# Fitting a minibinder to a DUF1643 protein

A tyrosine on a short helical stretch marks one side of this binding site, with a proline, an isoleucine and several positively charged side chains nearby. The target is a DUF1643 domain-containing protein from Nostocales, and the binder is a helical miniprotein of 94 residues. Nothing here has been measured in a lab: the structures and the effects on binding all come from a model.

Target sequence: MNHKRKPGYAKFDHIDGNKRKYRYLLRRIWDENLPQVTFVMLNPSKAGAEEDDPTLIRCIKYANSWGYGSLEVVNLFAYITTDPKKLKAKDIDPVGSKNDLYILSATKRAEKIILGWGAWLGNVSANKYPRIKNREKEVLSLINCQKPHYCLKLTKNGYPNHPVYLPKNIEPIIFPNRK

Starting binder: LFDIPSKEELIRAFREIAEKLKKLDPEDEERMREVLLELLRWLILVEYTDREERVVNKILAFLSSKIDPHELDAEEIEWLIEQVKEMIRVLKES

Structure prediction before any mutation:
Amino acid sequence: MNHKRKPGYAKFDHIDGNKRKYRYLLRRIWDENLPQVTFVMLNPSKAGAEEDDPTLIRCIKYANSWGYGSLEVVNLFAYITTDPKKLKAKDIDPVGSKNDLYILSATKRAEKIILGWGAWLGNVSANKYPRIKNREKEVLSLINCQKPHYCLKLTKNGYPNHPVYLPKNIEPIIFPNRK
Amino acid sequence: LFDIPSKEELIRAFREIAEKLKKLDPEDEERMREVLLELLRWLILVEYTDREERVVNKILAFLSSKIDPHELDAEEIEWLIEQVKEMIRVLKES
């Protein structure tokens, strides 16, 4: 490790005072003199600002190998859960009221935008859960006018692969437009 | 970027993961997710040798082929245990 990392940063929102329900932004900086990349993922799984889960470790390693010095993570859904099935619960707002603002600002700061939310949405019924299913299109519409967006790999059904399972030596590819 | 564990720490961690996998109830989805995330963390934290990386990539390819890795059956868990044991063996040999 050649650079001293800055303390981790995350922006949360709370429903019941101190309980963190939403994470709108996660940031890591290891070289302030290099450009920044933004990853757009499915949803946050951990509530800690300093914790590096396997997904984040992989994203940091990728970004560093591409010549970036910092990354930000934003999500289709800001609701914190380790189980994506909970995003479908009727009594929660999975997106979060501030999420679109953080997605817009983070993707604007980034030199490159990497999509990596995986294939889970492919198993969601559009008739039963239209709000969940439509979120992908909503976010793509939000970021589409800024710059090309990339992914590391496409799943069989055209979703941007989640980074954690992909090989260490991979370069971003242009994410194709959805109709 | 990250604190790099010693080879001794890596071997100990993979041994602990193998034991956790051995005790894993395939129907305990939350526990399975926890153990698999712990395994993933160790697999990707370190720059492994080419021999070690082949085992890492076998495990990652298997997990990426599943839409939901939390749905491993007993045979798949046993296969995973054997890959973790192979990782330990390769680490000791390097």

Each round makes one edit to the parent sequence, meaning the best binder so far, and is compared with it.

## Helix 2 and the target's isoleucine

What comes of R to Y at position 41, where the binder's arginine rests against target I57? The predicted effect is positive, and Y41 joins the parent sequence. Tyrosine touches the same residue, and its ring probably covers that greasy side chain better. The gain comes even though binder L45 loses a backbone hydrogen bond to target K61 and binder E47 loses a salt bridge to target K168.

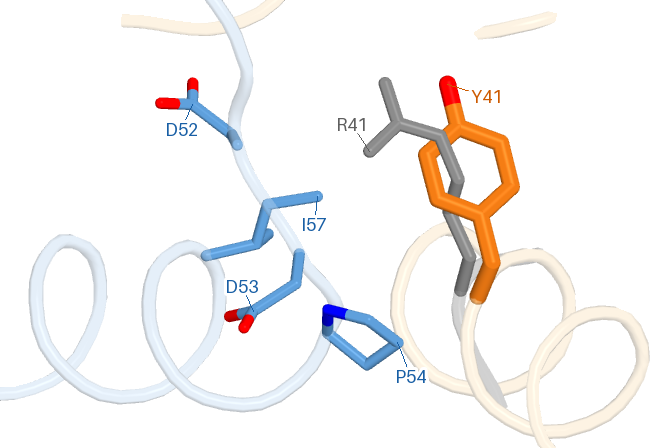
R to Y at position 41, with the old side chain gray, the new one orange and target D52, D53, P54 and I57 blue. Throughout, dashed lines are the polar contacts of just the one model drawn; some don't hold up in repeat predictions, and the text doesn't count them.

## Helix 3 and the loop beyond it

Binder I67 only grazes target N123, so does I to Y at position 67 matter? Predicted binding is about the same, and the parent sequence keeps isoleucine. Tyrosine lies more fully against N123, and the polar links lost in the previous round return. Extra contacts alone do not guarantee a better design.

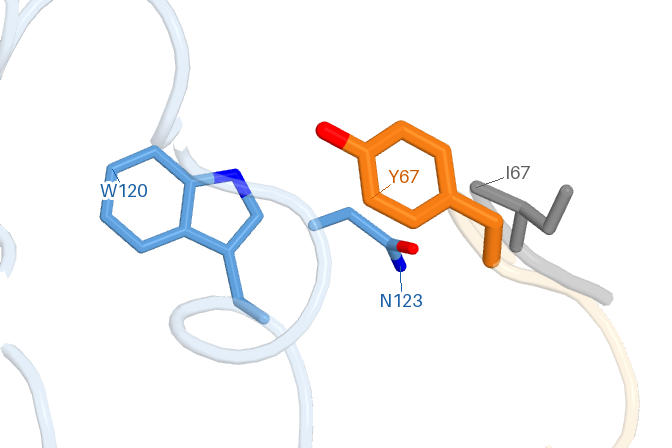
I to Y at position 67, beside target W120 and N123.

How does L to W at position 60 fare, given that the leucine leans on target Y165? The variant is expected to be a weaker binder and is set aside. Tryptophan reaches target V164, Y165, L166 and P167, but binder L37 leaves target P54 and binder I44 loses its backbone hydrogen bond to target K61. The large ring may nudge helix 2 out of place.

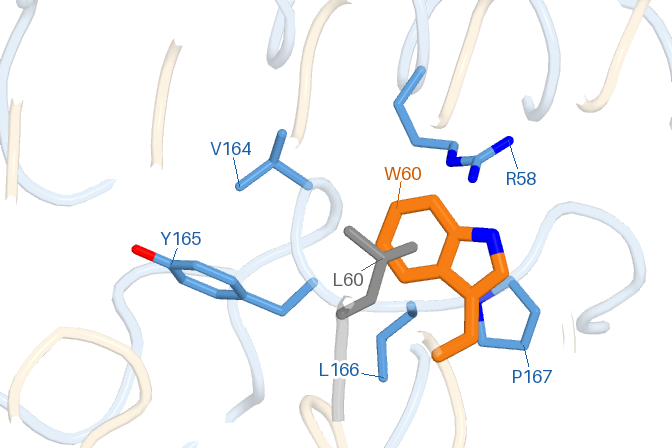
L to W at position 60, with target R58 and V164 through P167.

## The middle of helix 2

Binder Y41 covers target I57, so what follows from Y to S at position 41? The result is a large predicted loss, and tyrosine stays. The model cannot place this variant reliably, which leaves no contacts to interpret. Serine is plausibly too short to cover a surface that both arginine and tyrosine reach.

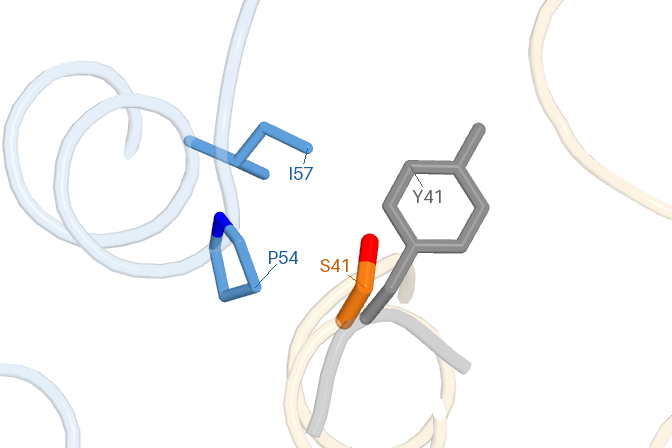
Y to S at position 41, laid onto the earlier design's pose near target P54 and I57.

What about I to V at position 44, where isoleucine meets target P54, I57 and R58 and its backbone bonds to target K61? Predicted binding is far stronger, and V44 is carried forward. Valine keeps those contacts, while binder L45 and E47 regain their links to target K61 and K168, respectively. Being one carbon smaller may let the helix settle more comfortably.

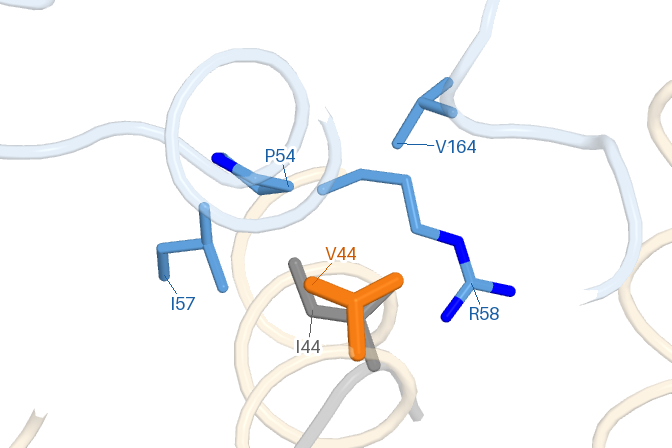
I to V at position 44, among target P54, I57, R58 and V164.

## The N-terminal loop and the face of helix 2

The ring of binder F2 lies against target I57, I60 and K61. What does F to L at position 2 do? This version is predicted to bind worse, so phenylalanine remains. Leucine keeps I60 and K61 but misses I57, and neighbouring binder L1 loses its backbone hydrogen bond to target R5. The broader ring seems to span this patch and steady the loop.

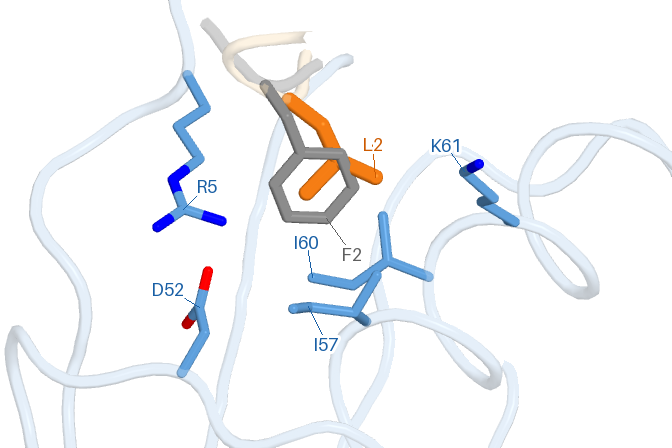
F to L at position 2, with target R5, D52, I57, I60 and K61.

And L to N at position 40, where leucine contacts target P54 and Y165? The predicted effect is strongly negative, and the edit is dropped. Asparagine touches the same residues, but burying a polar amide against their rings is probably costly. New polar links to target K168 appear elsewhere, while binder R33 loses a salt bridge to target D83.

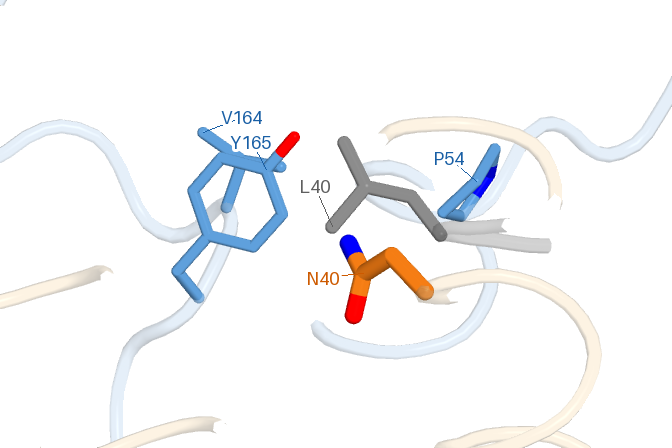
L to N at position 40, next to target P54, V164 and Y165.

Binder L1 nestles against target W30, I60 and N64, with its backbone bonded to target R5. How does L to M at position 1 turn out? Predicted binding is much weaker, so leucine is retained. Methionine has the same side-chain partners but lacks the hydrogen bond. Its flexible, unbranched chain may anchor the terminus less firmly.

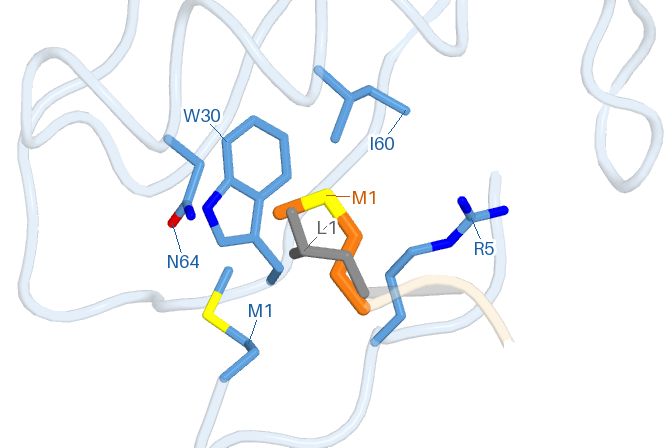
L to M at position 1, near target R5, W30, I60 and N64.

What happens with L to Q at position 37, where leucine touches target K46 and P54? It brings a predicted gain, and Q37 enters the parent sequence. Glutamine keeps the contact with P54 and gives up the one with K46. The spot may be partly exposed to water, which would suit a polar side chain.

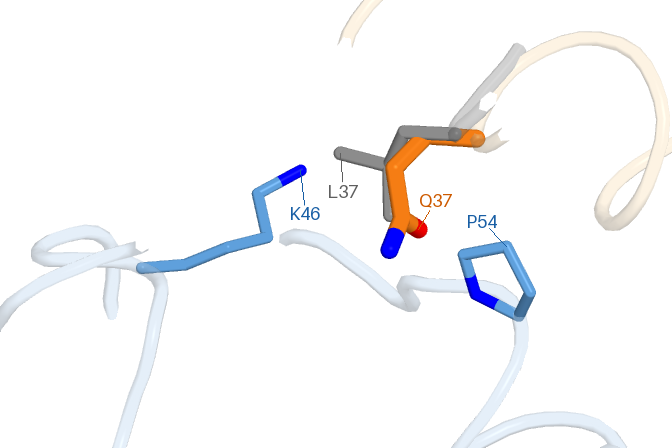
L to Q at position 37, alongside target K46 and P54.

With Q37 in place, binder L1 touches target W30 and N64 and still bonds to target R5. What does L to M at position 1 do in this setting? It is again expected to give a far weaker binder and is discarded. Methionine adds contact with target I60, but the hydrogen bond disappears once more, supporting the idea that leucine helps position the backbone.

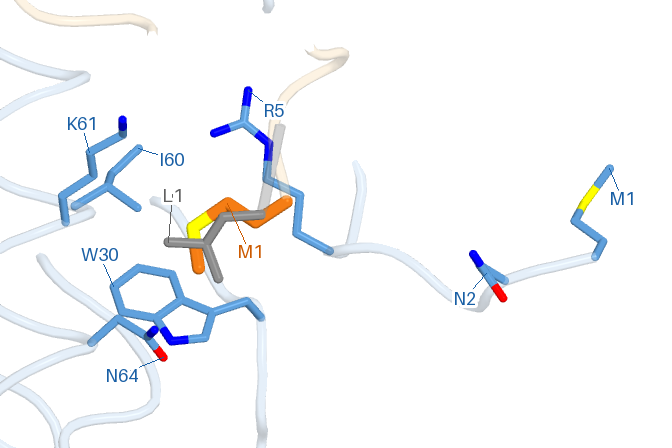
L to M at position 1, with target R5, W30, I60, K61 and N64.

## The C-terminal end of helix 2

Binder V44 sits against target P54, I57 and R58 and bonds through its backbone to target K61. Where does V to I at position 44 lead? To a predicted loss, so valine holds its place. Isoleucine retains the hydrogen bond but trades P54 for target V164. Both comparisons at this position suggest a space that fits the smaller side chain more neatly.

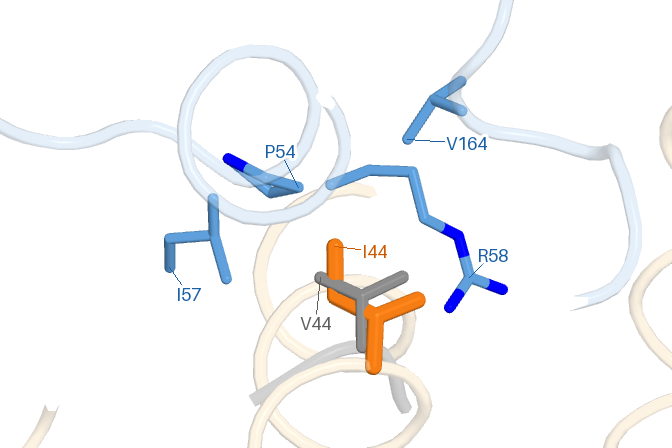
V to I at position 44, surrounded by target P54, I57, R58 and V164.

Binder L45 meets target K61 through a backbone hydrogen bond. Does L to D at position 45 change anything? The variant is predicted to bind far worse and is not kept. No dependable bound structure emerges, so the cause is uncertain. Aspartate forms helices less readily than leucine and is costly to shield from water, and either could disturb this end of the helix.

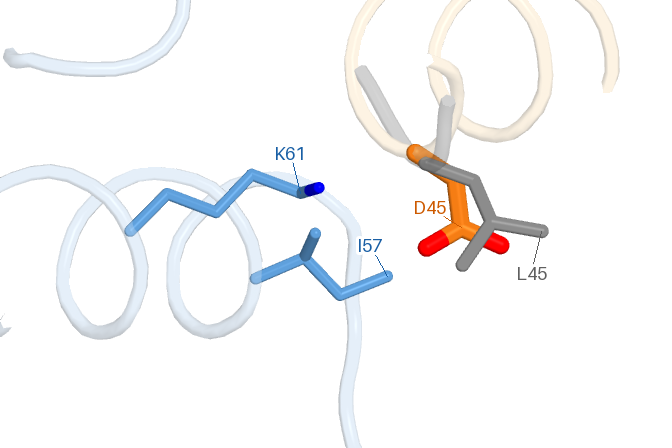
L to D at position 45, with target I57 and K61.

## Around the target's tyrosine

What is the effect of S to G at position 64, where the serine on helix 3 presses against target Y165? The design is expected to be a stronger binder and becomes the parent sequence. Glycine only brushes the tyrosine. Although glycine usually destabilizes helices, removing the side chain here may give the target's ring useful room.

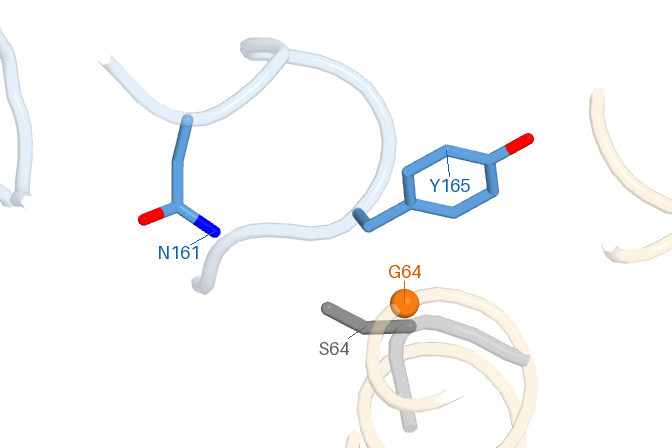
S to G at position 64, beside target N161 and Y165.

Starting from that light touch on target Y165, how does G to M at position 64 compare? Predicted binding is weaker, and glycine stays. Methionine makes fuller contact, reaching target Y165 and L166. Since glycine outranks both serine and methionine, clearance appears to matter more here than added contact.

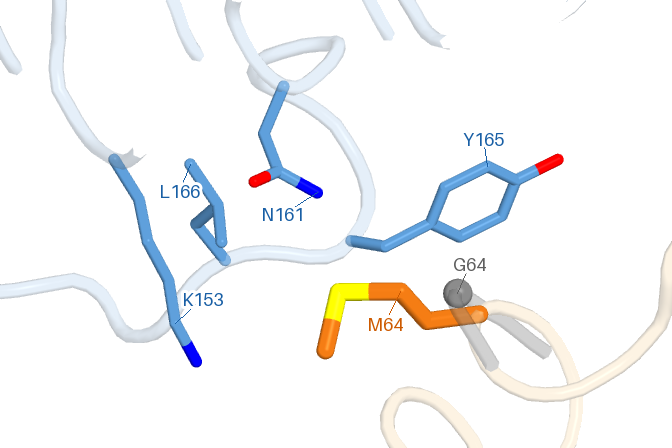
G to M at position 64, near target K153, N161, Y165 and L166.

## The polar edges

Binder Q37 now only skims target P54. What does Q to E at position 37 bring? The predicted effect is roughly neutral, so the parent sequence keeps glutamine. Glutamate rests more closely on P54, with no new salt bridge. This fits a partly exposed position that accepts a polar side chain, whether neutral or acidic.

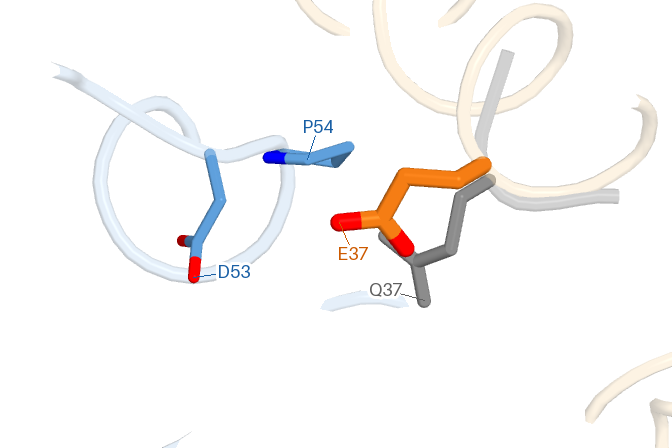
Q to E at position 37, next to target D53 and P54.

How about E to W at position 53, where glutamate lies along target K168? The predicted effect is negative, and the edit is left out. Tryptophan still touches the lysine, but the salt bridge from binder E47 to that residue is lost. Swapping an acid for a bulky neutral ring probably makes the surroundings less welcoming to a positive charge.

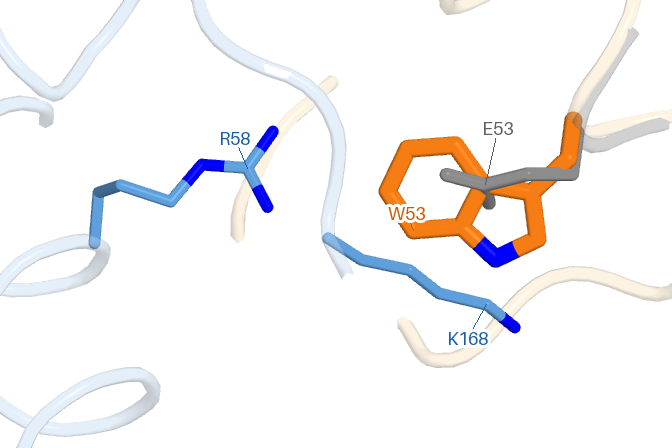
E to W at position 53, with target R58 and K168.

## The whole interface

The best design combines L to Q at position 37, R to Y at position 41, I to V at position 44 and S to G at position 64. It is predicted to bind far better than the start, and its interface is modelled with confidence.

Final binder: LFDIPSKEELIRAFREIAEKLKKLDPEDEERMREVLQELLYWLVLVEYTDREERVVNKILAFLGSKIDPHELDAEEIEWLIEQVKEMIRVLKES

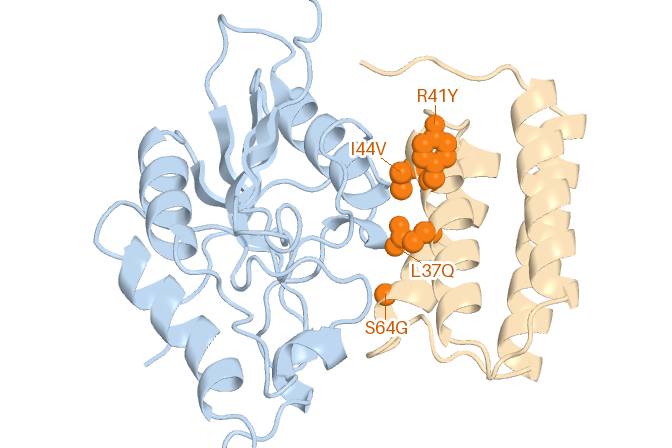
The final complex, with the target pale blue, the binder pale orange and the side chains that differ from the start as orange spheres.

The predictions favor a closely fitted, largely nonpolar face on helix 2: leucine at 40 against target P54, V164 and Y165, tyrosine at 41 over target I57, and a compact valine at 44. Leucine is preferred at 45, whose backbone joins that of binder V44 in bonding to target K61. At the N-terminus, they favor leucine at 1 by target R5 and W30, and phenylalanine at 2 across target I57, I60 and K61.

On helix 3, binder L60 and L63 contact target Y165, while glycine at 64 appears to leave it space. The edges do best with polar residues: glutamine or glutamate at 37, and glutamate at 53 beside target K168. Binder R33 and E47 supply salt bridges in the model, though neither is varied here.

The predictions argue against asparagine at 40, serine at 41, aspartate at 45, methionine at 1 and leucine at 2. They also disfavor added bulk at 44, 53, 60 and 64, even where a larger side chain touches more of the target.